Mutations in a minibinder against an OmpA-like domain-containing protein

The target was an OmpA-like domain-containing protein from Acetobacteraceae, or possibly one domain of it.

Target sequence: MRRALLALVILSAGLRDAAALTPTPVRQIHFDGWHARLDTAALAVLAQIAAEPPAGRWYVVEGFTDASVPPPHDRAMGLARARAAGAELIRLGIPAQLVHMRGYGATDPFSPPRGPAGMVDPAANRVTVWVCYADATICRDVRRSAP

Starting minibinder, 94 residues: MSALARILLEIVEEFSGGDDGYEFPVFVKLDDGSYLPLYDPEEISSADVEVEDGAEVEVYLLIYKKGDKYGEYYRFRLRVTEDSAEILEVKRLR

Folding the sequences together gives this model.
Amino acid sequence: MRRALLALVILSAGLRDAAALTPTPVRQIHFDGWHARLDTAALAVLAQIAAEPPAGRWYVVEGFTDASVPPPHDRAMGLARARAAGAELIRLGIPAQLVHMRGYGATDPFSPPRGPAGMVDPAANRVTVWVCYADATICRDVRRSAP
Amino acid sequence: MSALARILLEIVEEFSGGDDGYEFPVFVKLDDGSYLPLYDPEEISSADVEVEDGAEVEVYLLIYKKGDKYGEYYRFRLRVTEDSAEILEVKRLR
Repeated sequence: MRRALLALVILSAGLRDAAALTPTPVRQIHFDGWHARLDTAALAVLAQIAAEPPAGRWYVVEGFTDASVPPPHDRAMGLARARAAGAELIRLGIPAQLVHMRGYGATDPFSPPRGPAGMVDPAANRVTVWVCYADATICRDVRRSAP
Repeated sequence: MSALARILLEIVEEFSGGDDGYEFPVFVKLDDGSYLPLYDPEEISSADVEVEDGAEVEVYLLIYKKGDKYGEYYRFRLRVTEDSAEILEVKRLR
């Protein structure tokens, strides 16, 4: 009886801890130049995100540039990219209050830009979409802020 | 088409030479200190920016030929009236 109760408690705690440690789903879309236009591949990724029901979820949409775009224009371009992706998610049926958009440009608060300053780097020209369902760090602060 | 839009299209044409291999985002500094990005001639020609007659407008041009590793970066000061616009200053920043 004591071994069975201990095993049940450990299993329950382990399952709850594992769920809390599950990575937040993230998807990326890319831009092939100095613009915020969504291409066919980007639209397909956003459609896949929006195909899942939004209940219990919210979306953190972050826009980035490479180091070729100098501040403060990198942040402006990043925000335009995030807004383009966010608007498409909303057009596809996600309630606007669940979509949170930010522009970081070339200055990612969690990692430095790739390559020398002024250099074109297509891989850095992206939007990340975090499909939030739990209070992970990236998701927590946005949820406490009204949309 | 506004006088601002006309001069921006002329600037882009001069710097790109009409070559469709160029990307040339334009950033218009707004009164609140934010920037309005305009990415192609259609966005430039349809831009609705409130400008007082005779105002100075600060504009930035990034220009890049596809395939290059680096681009060029310019600041323009413009004087914009209802019917016309003129370049007051051009400075290459990079």

All structures and binding outcomes described here came from computational prediction, and none was measured.

The first design changed the binder's Y to A at position 73, on strand 4, and was predicted to impair binding. The tyrosine had rested against target P70 and H73 and formed a hydrogen bond with that histidine. The alanine variant could not be placed reliably on the target, so its contacts were unknown, although removing a large ring plausibly cost useful packing. The starting sequence remained the working design.

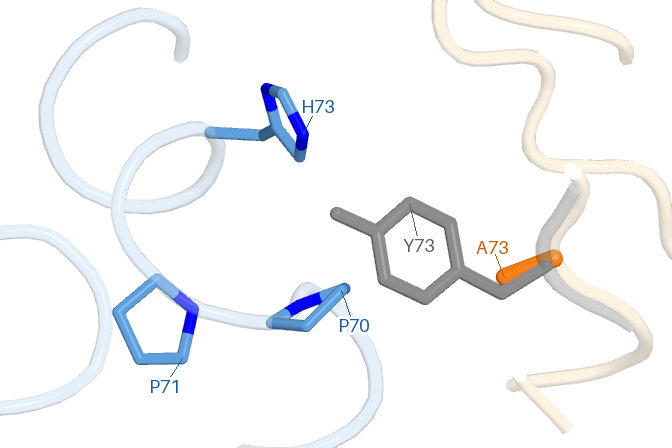
Y to A at position 73, overlaid on the earlier pose, with the old side chain gray, the new one orange and target P70, P71 and H73 blue. Here and below, any dashes link polar atoms that lie close in one sampled model; a bond that most other predictions lack is treated as absent in the text.

Changing Y to S at position 39, in a binder loop, was predicted to improve binding greatly. The tyrosine had lain across target W34, H35, A36 and M77. Serine kept the H35 contact and made a hydrogen bond to the W34 backbone. Elsewhere, binder P37 reached target M77, binder E43 formed a salt bridge with target R37, and binder E23 shifted its packing from target G33 to W34. Contacts of binder P25 with target M77 and binder L62 with target W34 were lost. A small hydroxyl-bearing residue may have let the loop approach the target backbone and its neighbours resettle. This became the working design.

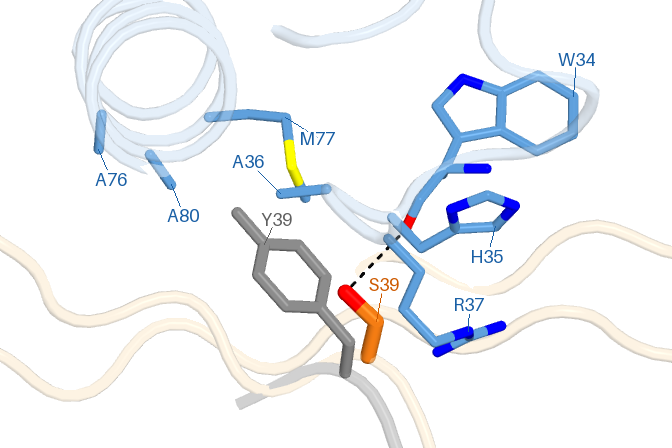
Y to S at position 39, with target W34, H35, A36, R37 and M77 among the surrounding residues.

On that background, P to A at position 25, on strand 1, was predicted to be helpful. Alanine touched target W34 as proline had, while binder L62 regained contact with that tryptophan and binder E23 stopped packing against it. Proline constrains the backbone and lacks an amide hydrogen, so alanine may have suited the strand better while still offering a small nonpolar surface. The mutation was carried forward.

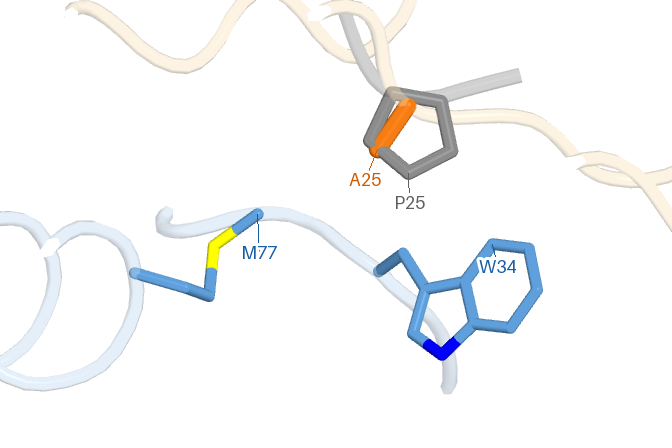
P to A at position 25, beside target W34 and M77.

The next design, E to L at position 23 on strand 1, was predicted to be very harmful. In the working design the glutamate only grazed target D32, G33 and W34, and leucine grazed W34 alone. Such marginal contacts did not explain so large an effect, though a hydrophobic residue may have been a poor match for this loop edge. E23 was retained.

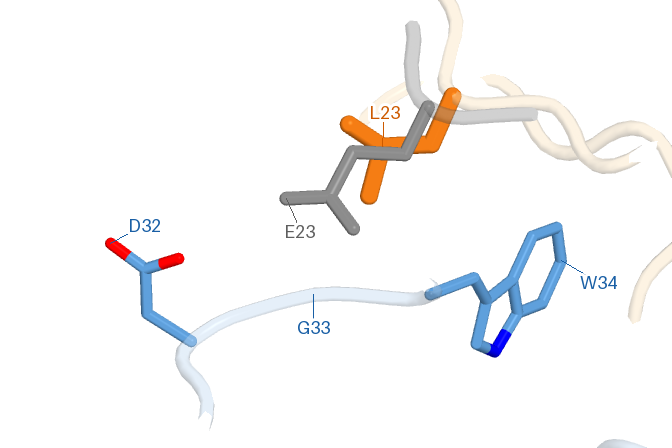
E to L at position 23, near target D32, G33 and W34.

Two mutations made together, P to S at position 37 and K to P at position 69, were predicted to impair binding severely. Binder P37, on strand 2, had sat against A76, M77 and A80 of a target helix, a nonpolar patch that serine hardly reached. Proline at loop position 69 lost the backbone-to-backbone hydrogen bond with target V120, and binder Y64 also came away from V120. Either mutation could have been responsible, and neither was kept.

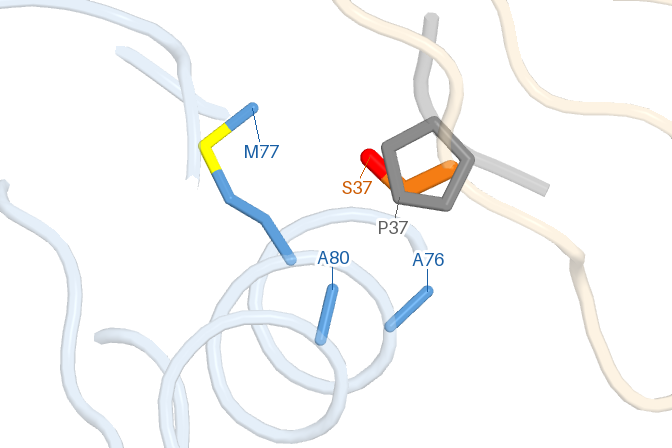
P to S at position 37, facing target A76, M77 and A80.

At the binder's C terminus, on strand 5, R to H at position 94 was predicted to be harmful. Arginine had formed a hydrogen bond with the backbone of target S68, whereas histidine found no lasting contact. The shorter side chain probably could not span the gap, and the working design kept its arginine.

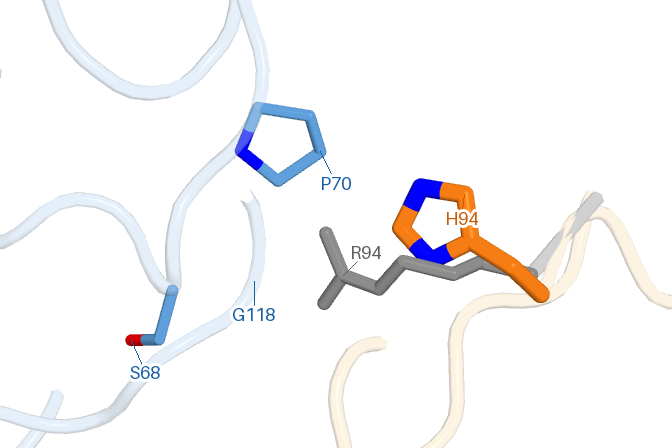
R to H at position 94, with target S68, P70 and G118.

A design with A to G at position 25 was predicted to impair binding. Without the methyl group, this strand residue only brushed target W34, and binder P37 lost its packing against target A76 and A80. Glycine may have both left a gap beside the tryptophan and made the strand more flexible. Alanine stayed.

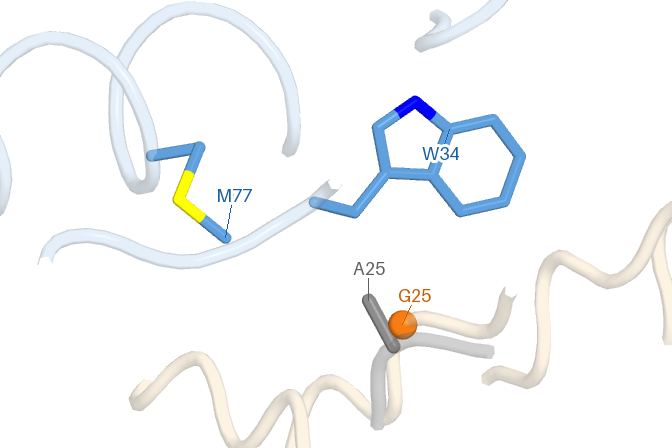
A to G at position 25, beside target W34 and M77.

Combining F to L at position 27 with E to D at position 43 was predicted to be strongly harmful. On strand 1, phenylalanine had covered target H73 and M77, but leucine reached only H73. On helix 2, the shorter aspartate lost the salt bridge that glutamate had made with target R37. Binder P37 also parted from target A76. Both mutations reduced side-chain reach, but their effects could not be separated, and both were dropped.

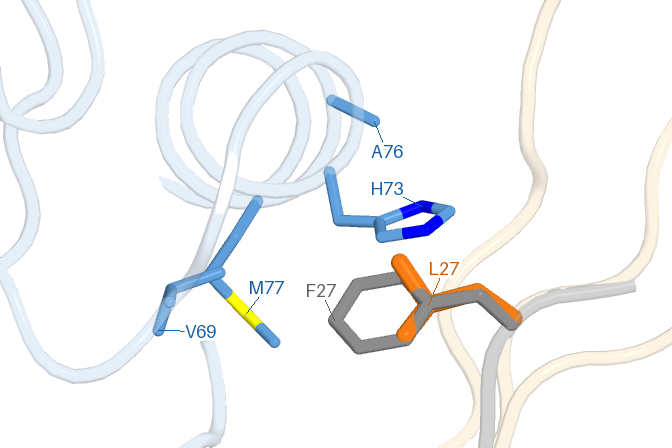
F to L at position 27, with target V69, H73, A76 and M77.

Another pair, F to Y at position 27 and L to Y at position 62, was predicted to impair binding greatly. Binder Y27 touched target H73 and M77, as phenylalanine had. On strand 3, L62 had fitted against target W34, V69 and P70, and tyrosine there gave up V69 while adding packing and a hydrogen bond with target H73. Crowding or the cost of burying hydroxyl groups may have outweighed the new bond, but the contacts did not identify which mutation was at fault. The working design was unchanged.

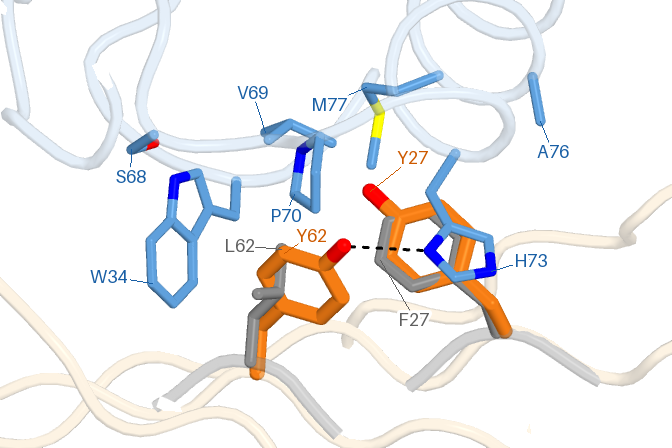
L to Y at position 62 and F to Y at position 27, with target residues including W34, V69, P70, H73 and M77.

Together, Y to K at position 64 and Y to F at position 73 were predicted to improve binding. Lysine on strand 3 preserved the contacts with target W34 and V120, presumably through its long hydrocarbon stem. Binder F73 still lay against target P70 and H73 but had no hydroxyl for the hydrogen bond, and binder E23 resumed packing against target W34. Neither mutation could be credited alone. Set beside the earlier alanine variant, however, the result suggested that the ring at position 73 mattered more than its hydroxyl. Both mutations entered the working design.

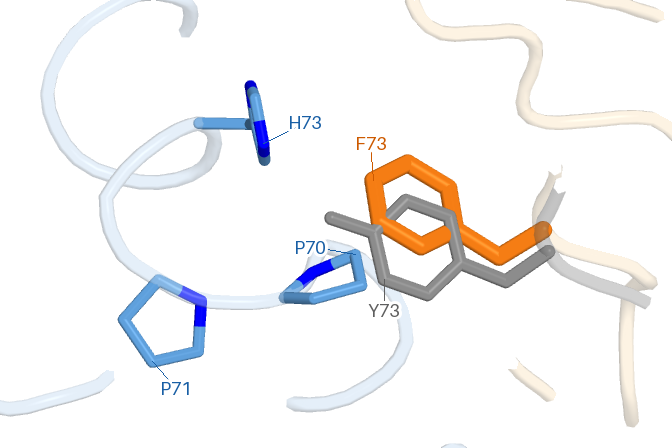
Y to F at position 73, beside target P70, P71 and H73.

Changing L to I at position 62 was predicted to be harmless, with no clear gain. Isoleucine held on to target W34 but lost V69 and P70, while binder F27 picked up a contact with target V69. That handover may have compensated for the different branching of the side chain. The working design kept leucine.

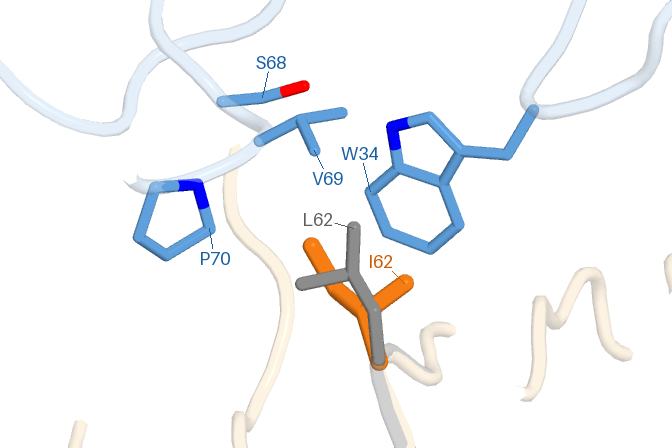
L to I at position 62, with target W34, S68, V69 and P70.

In a binder loop, D to Y at position 68 was predicted to leave binding about the same. Both residues made only glancing contact with target V120, which probably explained why exchanging a small acid for a large aromatic ring mattered so little. The mutation was not adopted.

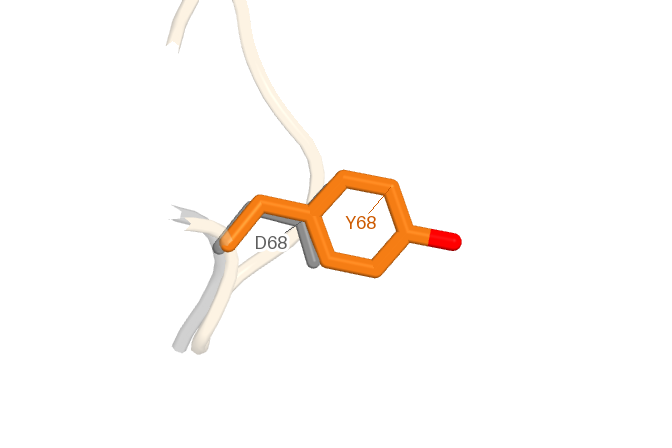
D to Y at position 68, with no target residue close enough to draw.

The design with Y to H at position 35, on strand 2, was predicted to be neither helpful nor harmful. Tyrosine had contacted target P72 and H73, and the smaller ring kept only H73. Binder E23 gained a contact with target G33, while binder P37 lost target A76 and A80. Those two alanine contacts therefore seemed dispensable, at least in this setting. Binder Y35 stayed.

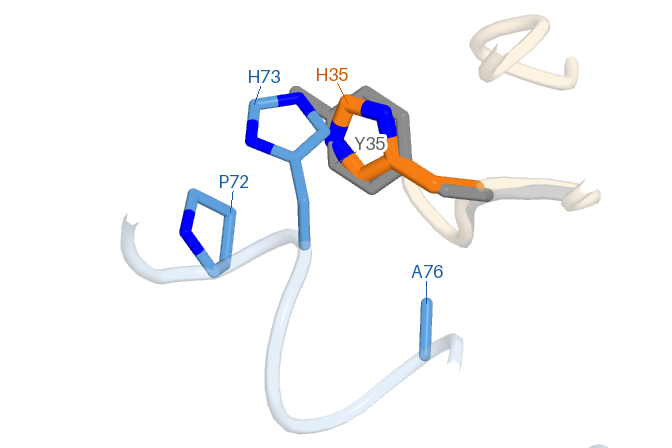
Y to H at position 35, near target P72, H73 and A76.

On strand 3, Y to N at position 60 was predicted to have little effect on binding. Asparagine lay against target H73 as tyrosine had, and added a hydrogen bond to it. The polar interaction may have offset the loss of aromatic surface, but it brought no net advantage and the mutation was left out.

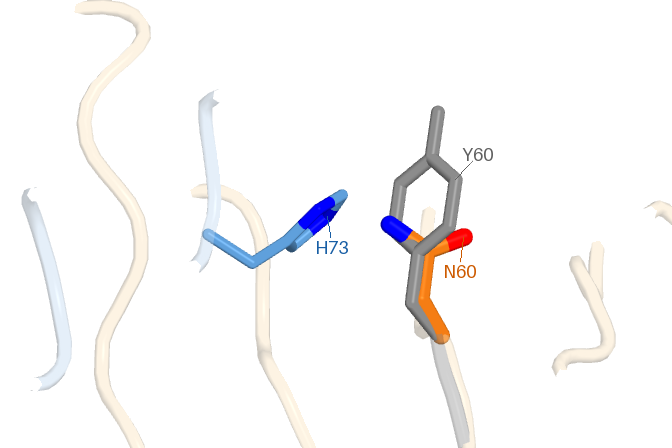
Y to N at position 60, beside target H73.

Mutating S to A at position 45, on helix 2, was predicted to be harmless. Neither residue had a persistent contact with the target, so removing the hydroxyl apparently took nothing from the interface and added nothing to it. The working design kept serine.

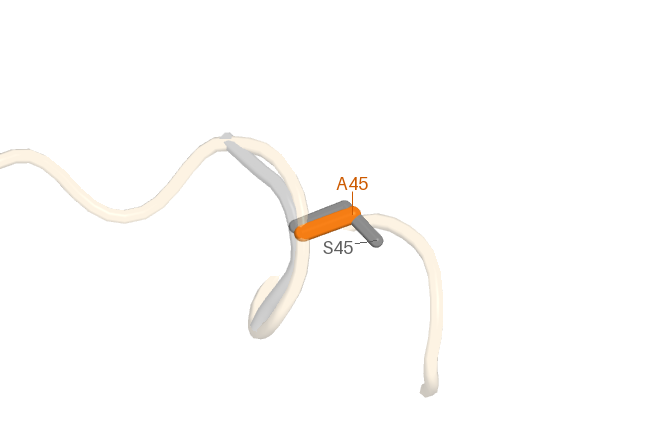
S to A at position 45, with no target residue near enough to show.

For K to E at position 69, the prediction was essentially unchanged binding. The backbone hydrogen bond with target V120 survived the charge reversal. This suggested that the loop position worked through its main chain, consistent with the earlier loss of that bond in the design containing proline here. Lysine was retained.

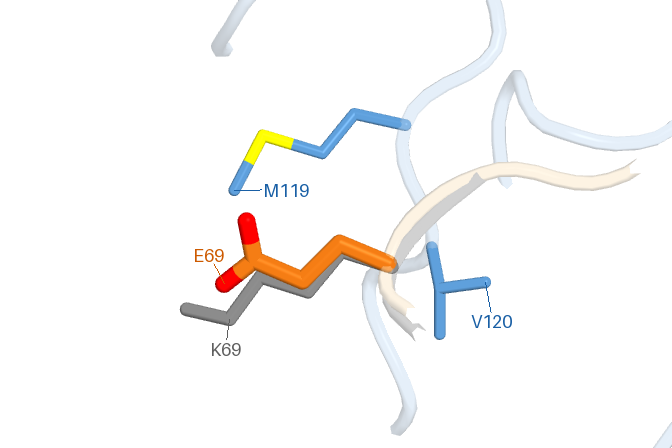
K to E at position 69, next to target M119 and V120.

Changing F to N at position 27 was predicted to impair binding. Asparagine touched target H73 but not M77. Binder E23 also lost a hydrogen bond to the backbone of target W34, and binder P37 lost target A76 and A80. As a single mutation, this gave the clearest sign that a large nonpolar ring suited this part of the target helix better than a small polar group. It was not carried forward.

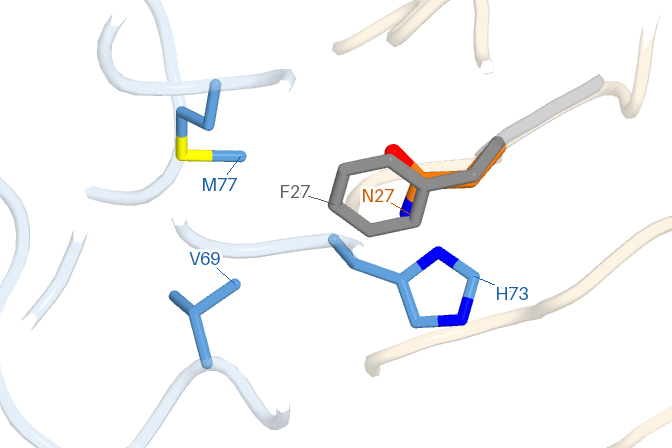
F to N at position 27, with target V69, H73 and M77.

The best design overall carried P to A at position 25, Y to S at position 39, Y to K at position 64 and Y to F at position 73. Together these were predicted to improve binding greatly over the start, and the interface was modelled with confidence.

Final sequence: MSALARILLEIVEEFSGGDDGYEFAVFVKLDDGSYLPLSDPEEISSADVEVEDGAEVEVYLLIKKKGDKYGEFYRFRLRVTEDSAEILEVKRLR

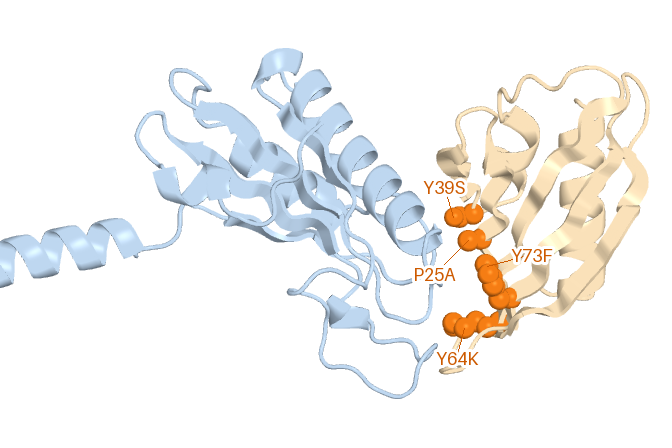
The final complex, with the target pale blue, the binder pale orange and the side chains that differ from the start as orange spheres.

Around the target's W34 loop, the predictions favored small binder residues: serine at 39, bonded to the target backbone, and alanine rather than proline or glycine at 25. Glutamate was strongly preferred to leucine at 23, and binder D40 paired with target R37, although that position was never varied. Against target P70, H73 and M77, the favored design presented phenylalanines at 27 and 73 and proline at 37. Either leucine or isoleucine served at 62, beside target W34. Binder K64 bridged target W34 and V120, the main chain at 69 bonded to target V120, and a long arginine at 94 reached the backbone of target S68. Binder positions 35, 45, 60 and 68 each tolerated the one replacement tried.

The predictions disfavored shrinking the rings at 27 and 73 to asparagine and alanine, respectively, or shortening the arginine at 94 to histidine. They also argued against serine at 37 with proline at 69, leucine at 27 with aspartate at 43, and tyrosines at both 27 and 62, though only as pairs. An added hydrogen bond to target H73 did not improve predicted binding in either design that gained one, so nonpolar fit around that histidine appeared to matter more.